# Fitting a nanobody to an acidic and aromatic site on a NUDIX hydrolase

A surface that mixes aromatic rings with charged side chains makes two demands on a binder. The rings offer nonpolar area to cover, but covering it can strip water from nearby charges, which then need new partners. Our target, a NUDIX hydrolase from Alphaproteobacteria, presents such a surface, and our binder is a nanobody (VHH). All structures and outcomes here are computed predictions, not laboratory measurements.

Target sequence: MLNFSRIRQSGILPFRVQDGELWVLLVTSLETQRWIVPKGRLEPGLTARESAEYEAFEEAGVAGRLETASIGSYRYKKRPEKGGAWCLVRVFPMGVEREFDEYPHAGLRTRKWMPIAEAAKTVDDAELGELILKFGESRGESI

Starting nanobody: QVQLQESGGGLVQPGGSLRLSCAASGTIADMYLLGWYRQAPGKERELVASIFDSGSAKYAESVEGRFTISRDNVKNTLYLQMNSLKPEDTAMYYCRDEQTSSWGQGTQVTVSS

Modelled complex:
């Protein structure tokens, strides 16, 4: 096989700018409490972008302006008890406009706003950390 | 919590149509994301369609092009228009308020072969 990924997922990098500083929202995974972005499998009939919007609400309780272009993708490997398959996650930034207190995974996941550098350091997946830094650099160049 | 009540189910021939309704005790216009789910005997409950407050809708592949989800804020009702029905669409159909995870009691749709 030329590609180890068996599962394609969509993810969202929720962000806001506060006092000229870029902040992103991370959530914990359900079982291992690892810091990740909201993400899930592509739903049949939906684009990766549309799937990411659904996951942002379900997992992080946020909504806002999804950007048209993804910031890239990252890979991670599922734990052996989950089959150990590689996953490829395509990530879309979302400028958060609404934050809900009540949403499907409220109380099941922790969500936390972090500056770019802290977020990149906090996530367990190195490629996700690199993607977060790349996102921050692209926005700093625009300022 | 939000009270939901489905109606409009029934027996229909293959190729026929039905329109399901879901009445809510809360204001549907204020509900961010609403969905229709179905559960066939011996199977897990599965998402059929969902609709955001913007009007953006999403559909399971198995119903794409045949079903249309909509909401009417004046009548405070969520709808599922089901066309070109097939025997495999036979199931109990439920509406859900995704924000509160509130479910209705369900309405049976049976497509006779």
């Amino acid at each position: 096989m030329l590609n180890f990924s068996r599962i394609r997922q969509s993810g969202i990098l929720p962000f806001r700018v506060q006092d000229g500083e870029l902040w992103v929202l991370l959530v914990t995974s359900l079982e291992t409490q690892r810091w990740i972005v909201p993400k899930g499998r592509l739903e049949p009939g939906l684009t990766a972008r549309e799937s990411a919007e659904y996951e942002a609400f379900e997992e992080a309780g946020v909504a806002g302006r999804l950007e048209t272009a993804s910031i890239g993708s990252y890979r991670y490997k599922k734990r052996p008890e989950k089959g150990g398959a590689w996953c490829l996650v395509r990530v879309f930034p979302m400028g958060v406009e609404r934050e809900f207190d009540e949403y499907p995974h409220a109380g099941l996941r922790t969500r936390k706003w972090m500056p770019i550098a802290e977020a990149a350091k906090t996530v367990d997946d190195a490629e996700l950390g690199e993607l977060i830094l790349k996102f921050g650099e692209s926005r700093g160049e625009s300022i | 919590q939000v009270q939901l009540q489905e109606s409009g189910g029934g027996l229909v021939q293959p190729g026929g149509s039905l329109r399901l309704s879901c009445a809510a005790s809360g204001t549907i216009a204020d509900m961010y994301l609403l969905g229709w789910y179905r559960q066939a005997p011996g199977k897990e409950r599965e998402l059929v369609a969902s609709i955001f407050d913007s009007g953006s809708a999403k559909y399971a592949e198995s119903v794409e092009g045949r079903f249309t989800i909509s909401r009417d804020n004046v009548k405070n009702t969520l709808y599922l228009q089901m066309n070109s029905l097939k025997p495999e669409d036979t199931a109990m159909y439920y509406c859900r308020d995704e924000q509160t995870s509130s479910w209705g009691q369900g309405t049976q749709v049976t497509v006779s072969s």

Residues are numbered sequentially along each chain, without an antibody numbering scheme.

On the target, a helix displays Glu50, Glu53, Tyr54 and Phe57. Strands contribute Ala63, Arg98 and Phe100, and loops add Glu43, Leu46, Glu102, Tyr103 and Pro104. The starting binder meets the aromatic rings with Tyr32 and Leu33 of CDR1, framework Leu47 and Gln99 of CDR3, while CDR2 contributes Phe52, Asp53 and Lys58.

Each variant is compared with its parent, the best design up to that point. Mutations always refer to the binder.

## 1. S56T and K58F

It seems that S56T and K58F together are unfavorable to predicted binding. In the parent's CDR2, Ser56 has no lasting contact, while Lys58 lies against the target's Leu46 and Glu50. The variant has no reliable pose. A ring may suit this acidic neighborhood less well than lysine does, but the two mutations cannot be separated. We keep the starting design.

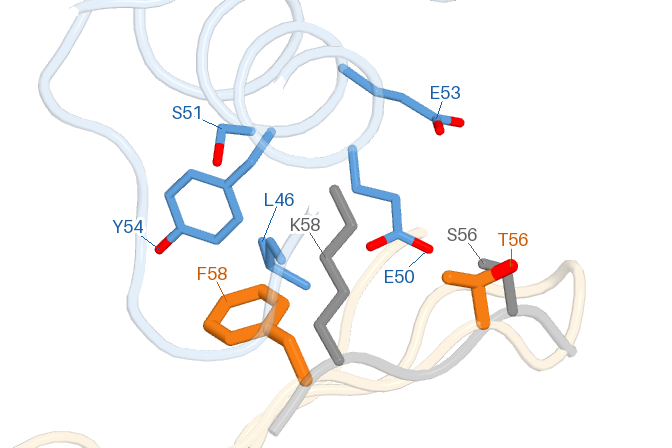
K58F and S56T near the target's Leu46, Glu50 and Tyr54, with old side chains gray, new ones orange and target residues blue. Dashes in these pictures mark polar contacts in a single prediction; the text counts only contacts that most of the models share.

## 2. Y32D

My read on Y32D is a probable loss in predicted affinity. The binder's Tyr32 covers a nonpolar patch formed by the target's Phe57, Ala63 and Phe100. Aspartate is short, charged and costly to bury, which plausibly explains why this variant cannot be placed with confidence. Tyr32 stays.

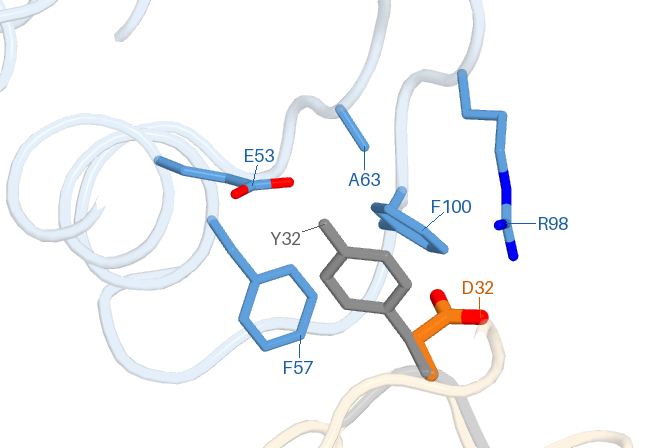
Y32D laid onto the parent's pose, near the target's Phe57, Ala63 and Phe100.

## 3. A57T and K58F

Introducing A57T and K58F decreases the computed affinity. The binder's Ala57, in CDR2, makes no consistent contact, and Lys58 is again removed from its place against the target's Leu46 and Glu50. No dependable pose emerges. Suspicion falls on K58F, shared with variant 1, although it is never tested alone. The parent stands.

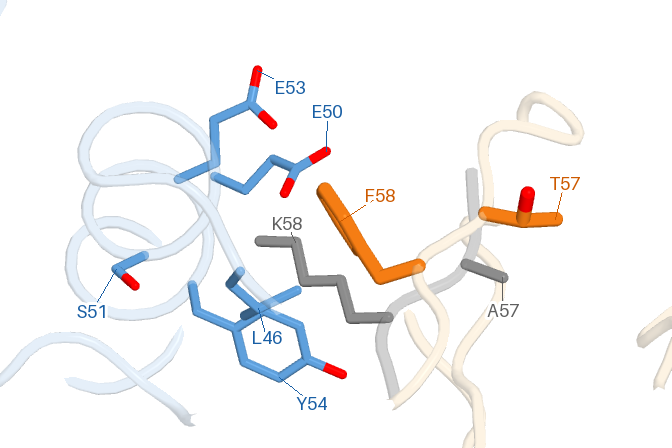
K58F and A57T near the target's Leu46, Glu50 and Tyr54.

## 4. D53T

D53T yields a binder predicted to grip the target less firmly than the parent. The binder's Asp53 forms a salt bridge with the target's Arg98, a positive charge on a largely acidic surface. Neutral threonine cannot replace that pairing, and the pose becomes uncertain. The bridge probably helps to position CDR2, and Asp53 is retained.

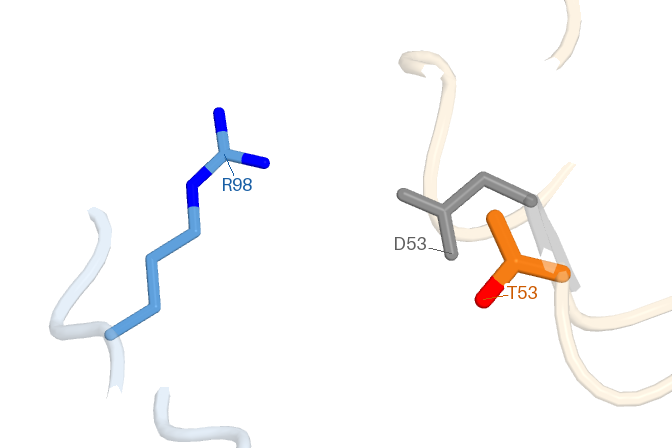
D53T beside the target's Arg98.

## 5. S50N and Q99N

S50N with Q99N is expected to strengthen the complex greatly. In CDR2, Ser50 only grazes the target's Tyr54, whereas Asn50 rests against it and forms a hydrogen bond. In CDR3, Asn99 keeps Gln99's contact with the target's Phe57 and its hydrogen bond to the Glu102 backbone. It gives up packing against Glu102 but adds a main-chain hydrogen bond with the target's Tyr103.

The whole pose also shifts, creating salt bridges from binder Asp30 to target Arg98 and from binder Lys58 to target Glu43. Small mutations can thus change contacts well beyond their own positions. Neither gets sole credit, and both enter the new parent.

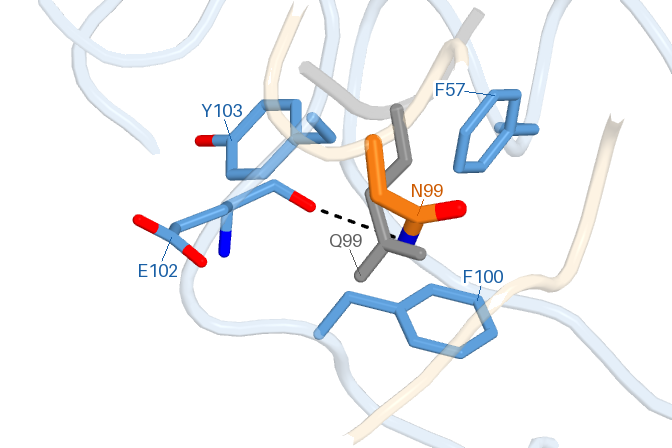
Q99N among the target's Phe57, Phe100, Glu102 and Tyr103.

## 6. A57P and N99T

The binder bearing A57P and N99T is predicted to engage the target far less tightly than the parent, and it has no trustworthy pose. Ala57 has no regular target contact, but proline could distort CDR2. Threonine removes the amide of Asn99 and branches close to the main chain, which might disturb the hydrogen bonds to the target's Glu102 and Tyr103. Either could be responsible, and neither is kept.

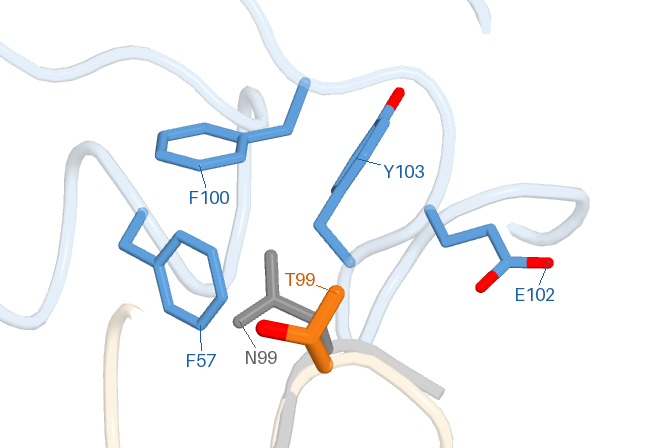
N99T near the target's Phe57, Glu102 and Tyr103.

## 7. N50F and K58V

N50F with K58V appears highly unfavorable to binding in the model. Phe50 still touches the target's Tyr54 but lacks the hydrogen bond of Asn50. Val58 keeps Lys58's contact with the target's Leu46, while losing the Glu43 salt bridge and the contact with Tyr54. The binder's Phe52 also comes away from Tyr54. Added hydrophobicity apparently fails to repay the lost polar pairings and packing, so the parent is unchanged.

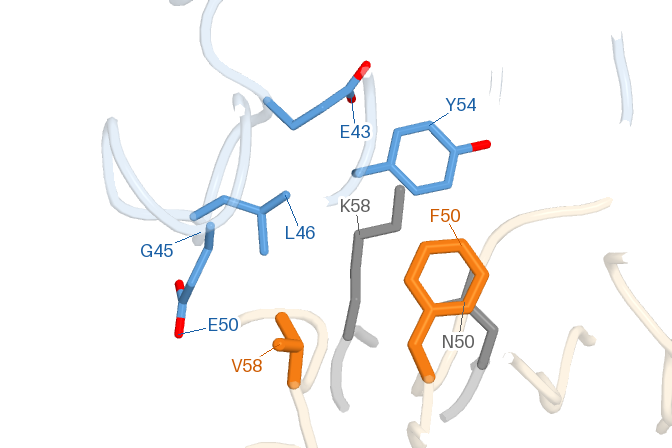
K58V and N50F near the target's Glu43, Leu46 and Tyr54.

## 8. D53Y and E98F

I read D53Y with E98F as a likely large loss in computed affinity. The first removes the binder's salt bridge to the target's Arg98, as in variant 4. The second replaces the binder's Glu98, which sits in CDR3 against the target's Phe57. Setting one ring beside another sounds attractive, yet no credible pose results. The damage cannot be apportioned, and both acidic residues stay.

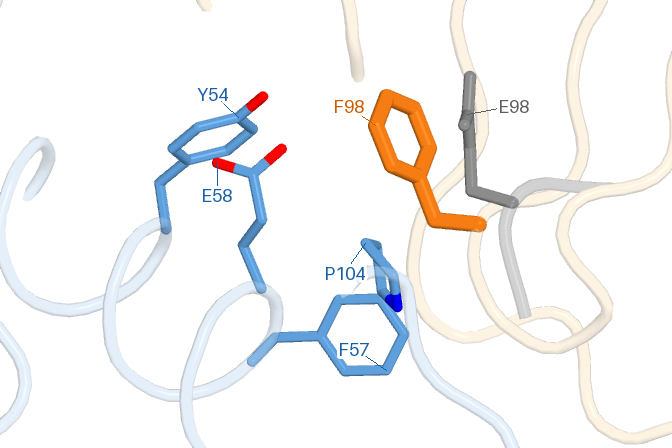
E98F near the target's Tyr54, Phe57 and Pro104.

## 9. N99S

Introducing N99S sharply decreases the predicted affinity. Ser99 only brushes the target's Phe57, Phe100, Glu102 and Tyr103, and both hydrogen bonds to the target backbone disappear. A new contact between binder Tyr32 and target Arg98 does not compensate.

Even the bond between main chains is lost, suggesting that the asparagine side chain helps hold CDR3 in register. This single mutation shows Asn99 mattering in the model, and we keep it.

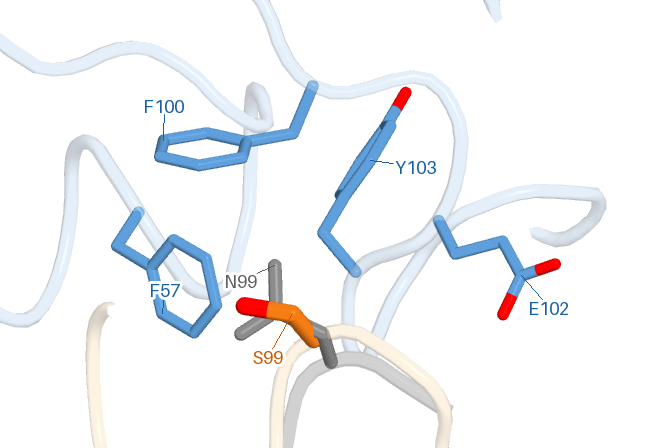
N99S near the target's Phe57, Phe100, Glu102 and Tyr103.

## 10. A57T

A57T alone gives a binder modelled as holding the target less firmly than the parent. Neither alanine nor threonine makes a sustained contact here, so the contacts do not explain the loss. It does caution us against blaming variant 3 entirely on K58F. Ala57 remains.

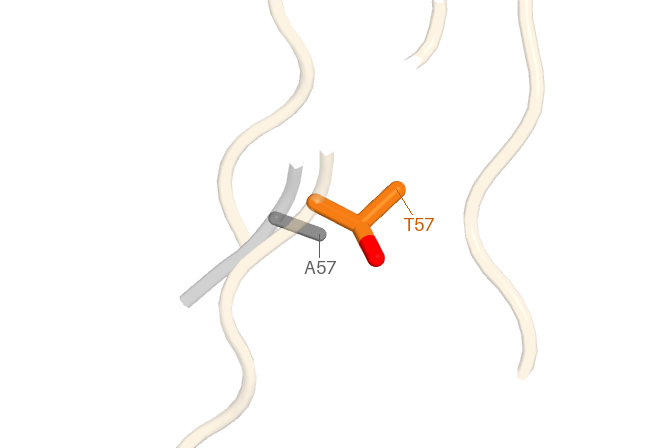
A57T, with no target residue close enough to be drawn.

## 11. S56P

S56P is expected to strengthen the complex. Neither Ser56 nor Pro56 touches the target consistently, so again the contacts offer no explanation. Proline restricts the backbone and might favor a useful CDR2 shape, but that is conjecture. This variant becomes the parent.

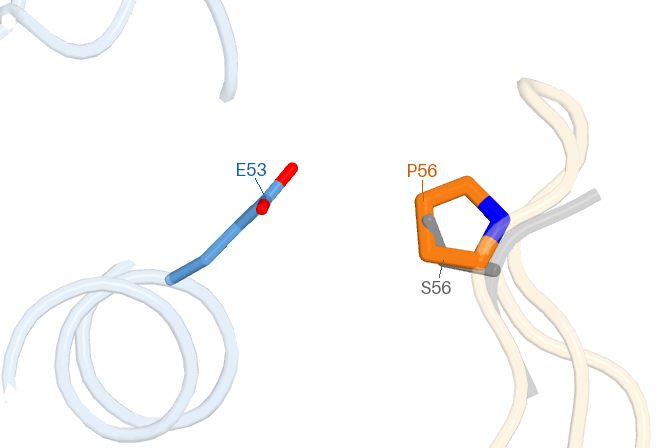
S56P near the target's Glu53.

## 12. N50M and E98Y

With N50M and E98Y, the binder is predicted to engage the target much less tightly than the parent. Methionine lacks the amide with which Asn50 hydrogen-bonds to the target's Tyr54, and tyrosine puts a bulky, neutral ring where Glu98 meets the target's Phe57. The pose is no longer well defined. The result echoes variants 7 and 8 without isolating either position, and both mutations are dropped.

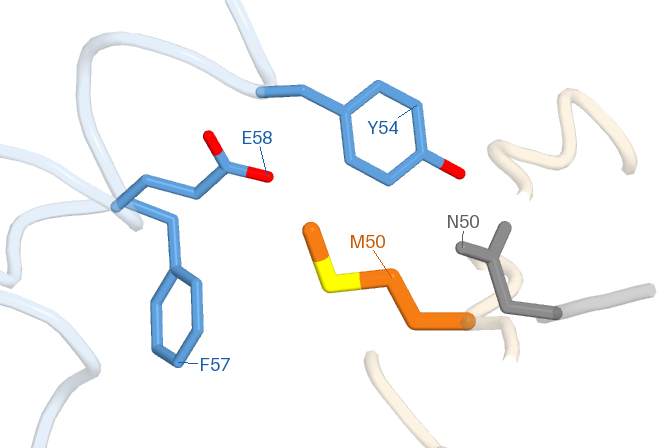
N50M near the target's Tyr54, Phe57 and Glu58.

## 13. E98Q

It seems that E98Q is strongly unfavorable to predicted binding, and it leaves no convincing pose. Glutamine is nearly the size and shape of glutamate, so the negative charge may be what matters, which would also fit the phenylalanine and tyrosine variants. Glu98's contact with the target's Phe57 does not explain a need for charge; a role within the nanobody itself is possible. Glu98 is kept.

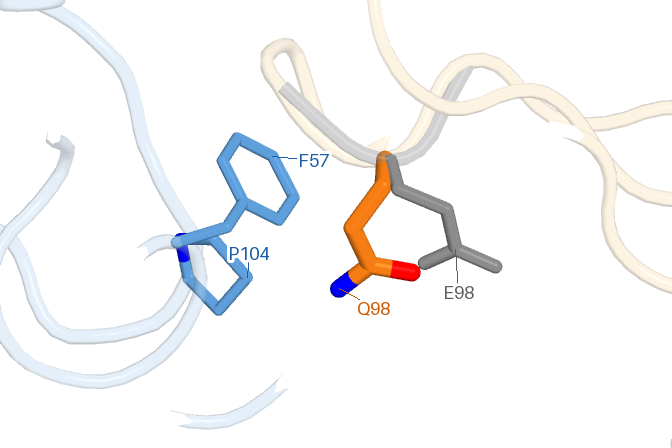
E98Q laid onto the parent's pose, near the target's Phe57 and Pro104.

## 14. P56R and T100S

My read on P56R with T100S is a probable gain in predicted affinity. Where Pro56 makes no stable contact, Arg56 lies along the target's Glu50 and forms a salt bridge with Glu53. In CDR3, Ser100 only skims the target's Glu102, as Thr100 does. A long, positive side chain reaching the acidic helix is the likelier cause, though it is not tested alone. Both mutations pass into the new parent.

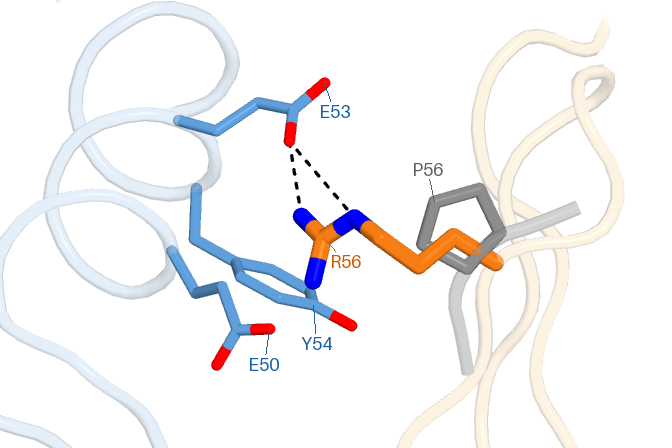
P56R beside the target's Glu50, Glu53 and Tyr54.

## 15. D30E and E98D

Introducing D30E and E98D lowers the computed affinity. Both preserve charge while changing length. In CDR1, Glu30 rests on the target's Phe100 as Asp30 does, and the binder's Asp98 still meets the target's Phe57, so the contacts leave the loss unexplained. The pose survives here, unlike with E98Q, which is consistent with a role for charge at binder position 98. We keep the parent.

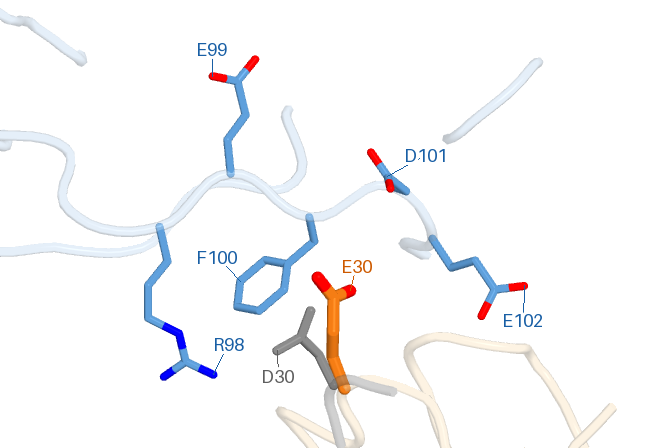
D30E near the target's Arg98, Phe100 and Glu102.

## 16. Y32N

Y32N yields a binder predicted to grip far less firmly than the parent. The binder's Tyr32 now spans the target's Phe57, Ala63, Arg98 and Phe100, and with asparagine no pose is secure. Since neutral asparagine and charged aspartate both fare poorly, losing the broad ring is probably the common cause. Tyr32 stays.

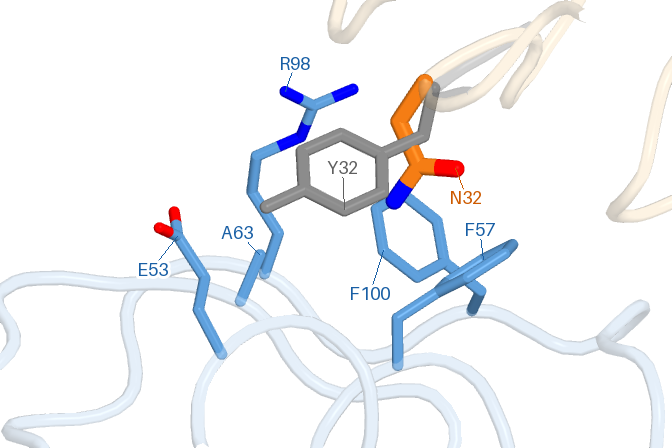
Y32N laid onto the parent's pose, near the target's Phe57, Ala63, Arg98 and Phe100.

## What the target asks of a binder

The best design overall is variant 14, which differs from the start by S50N, S56R, Q99N and T100S. It is predicted to bind far better than the starting nanobody, with a confidently modelled interface.

Final nanobody: QVQLQESGGGLVQPGGSLRLSCAASGTIADMYLLGWYRQAPGKERELVANIFDSGRAKYAESVEGRFTISRDNVKNTLYLQMNSLKPEDTAMYYCRDENSSSWGQGTQVTVSS

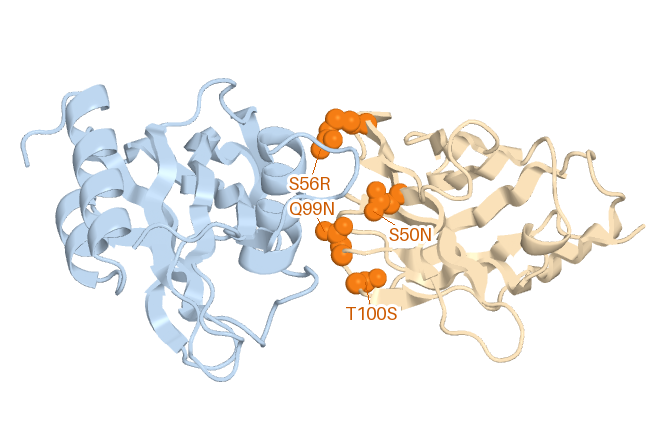
The whole final complex, with the target pale blue, the binder pale orange and the side chains that differ from the start as orange spheres.

The predictions favor a binder that covers the target's rings while making specific polar pairings around them. Binder position 32 suits a broad aromatic side chain over the target's Phe57, Ala63 and Phe100. The binder's Leu33 and Phe52 add packing around the target's Tyr54, although neither is varied here. Asparagine is favored at binder position 50, where it hydrogen-bonds to Tyr54, and at 99, where it meets the target backbone at Glu102 and Tyr103.

The favored charges complement their local partners: binder Asp53 faces target Arg98, while binder Arg56 and Lys58 reach target Glu53 and Glu43. The models also prefer glutamate at binder position 98 and alanine at 57, for reasons the contacts do not reveal.

The predictions argue against small polar replacements for Tyr32, serine in place of Asn99, and neutralizing Asp53 or Glu98. They also discourage trading the polar side chains at 50 and 58 for hydrophobic ones, though that evidence comes only from paired mutations.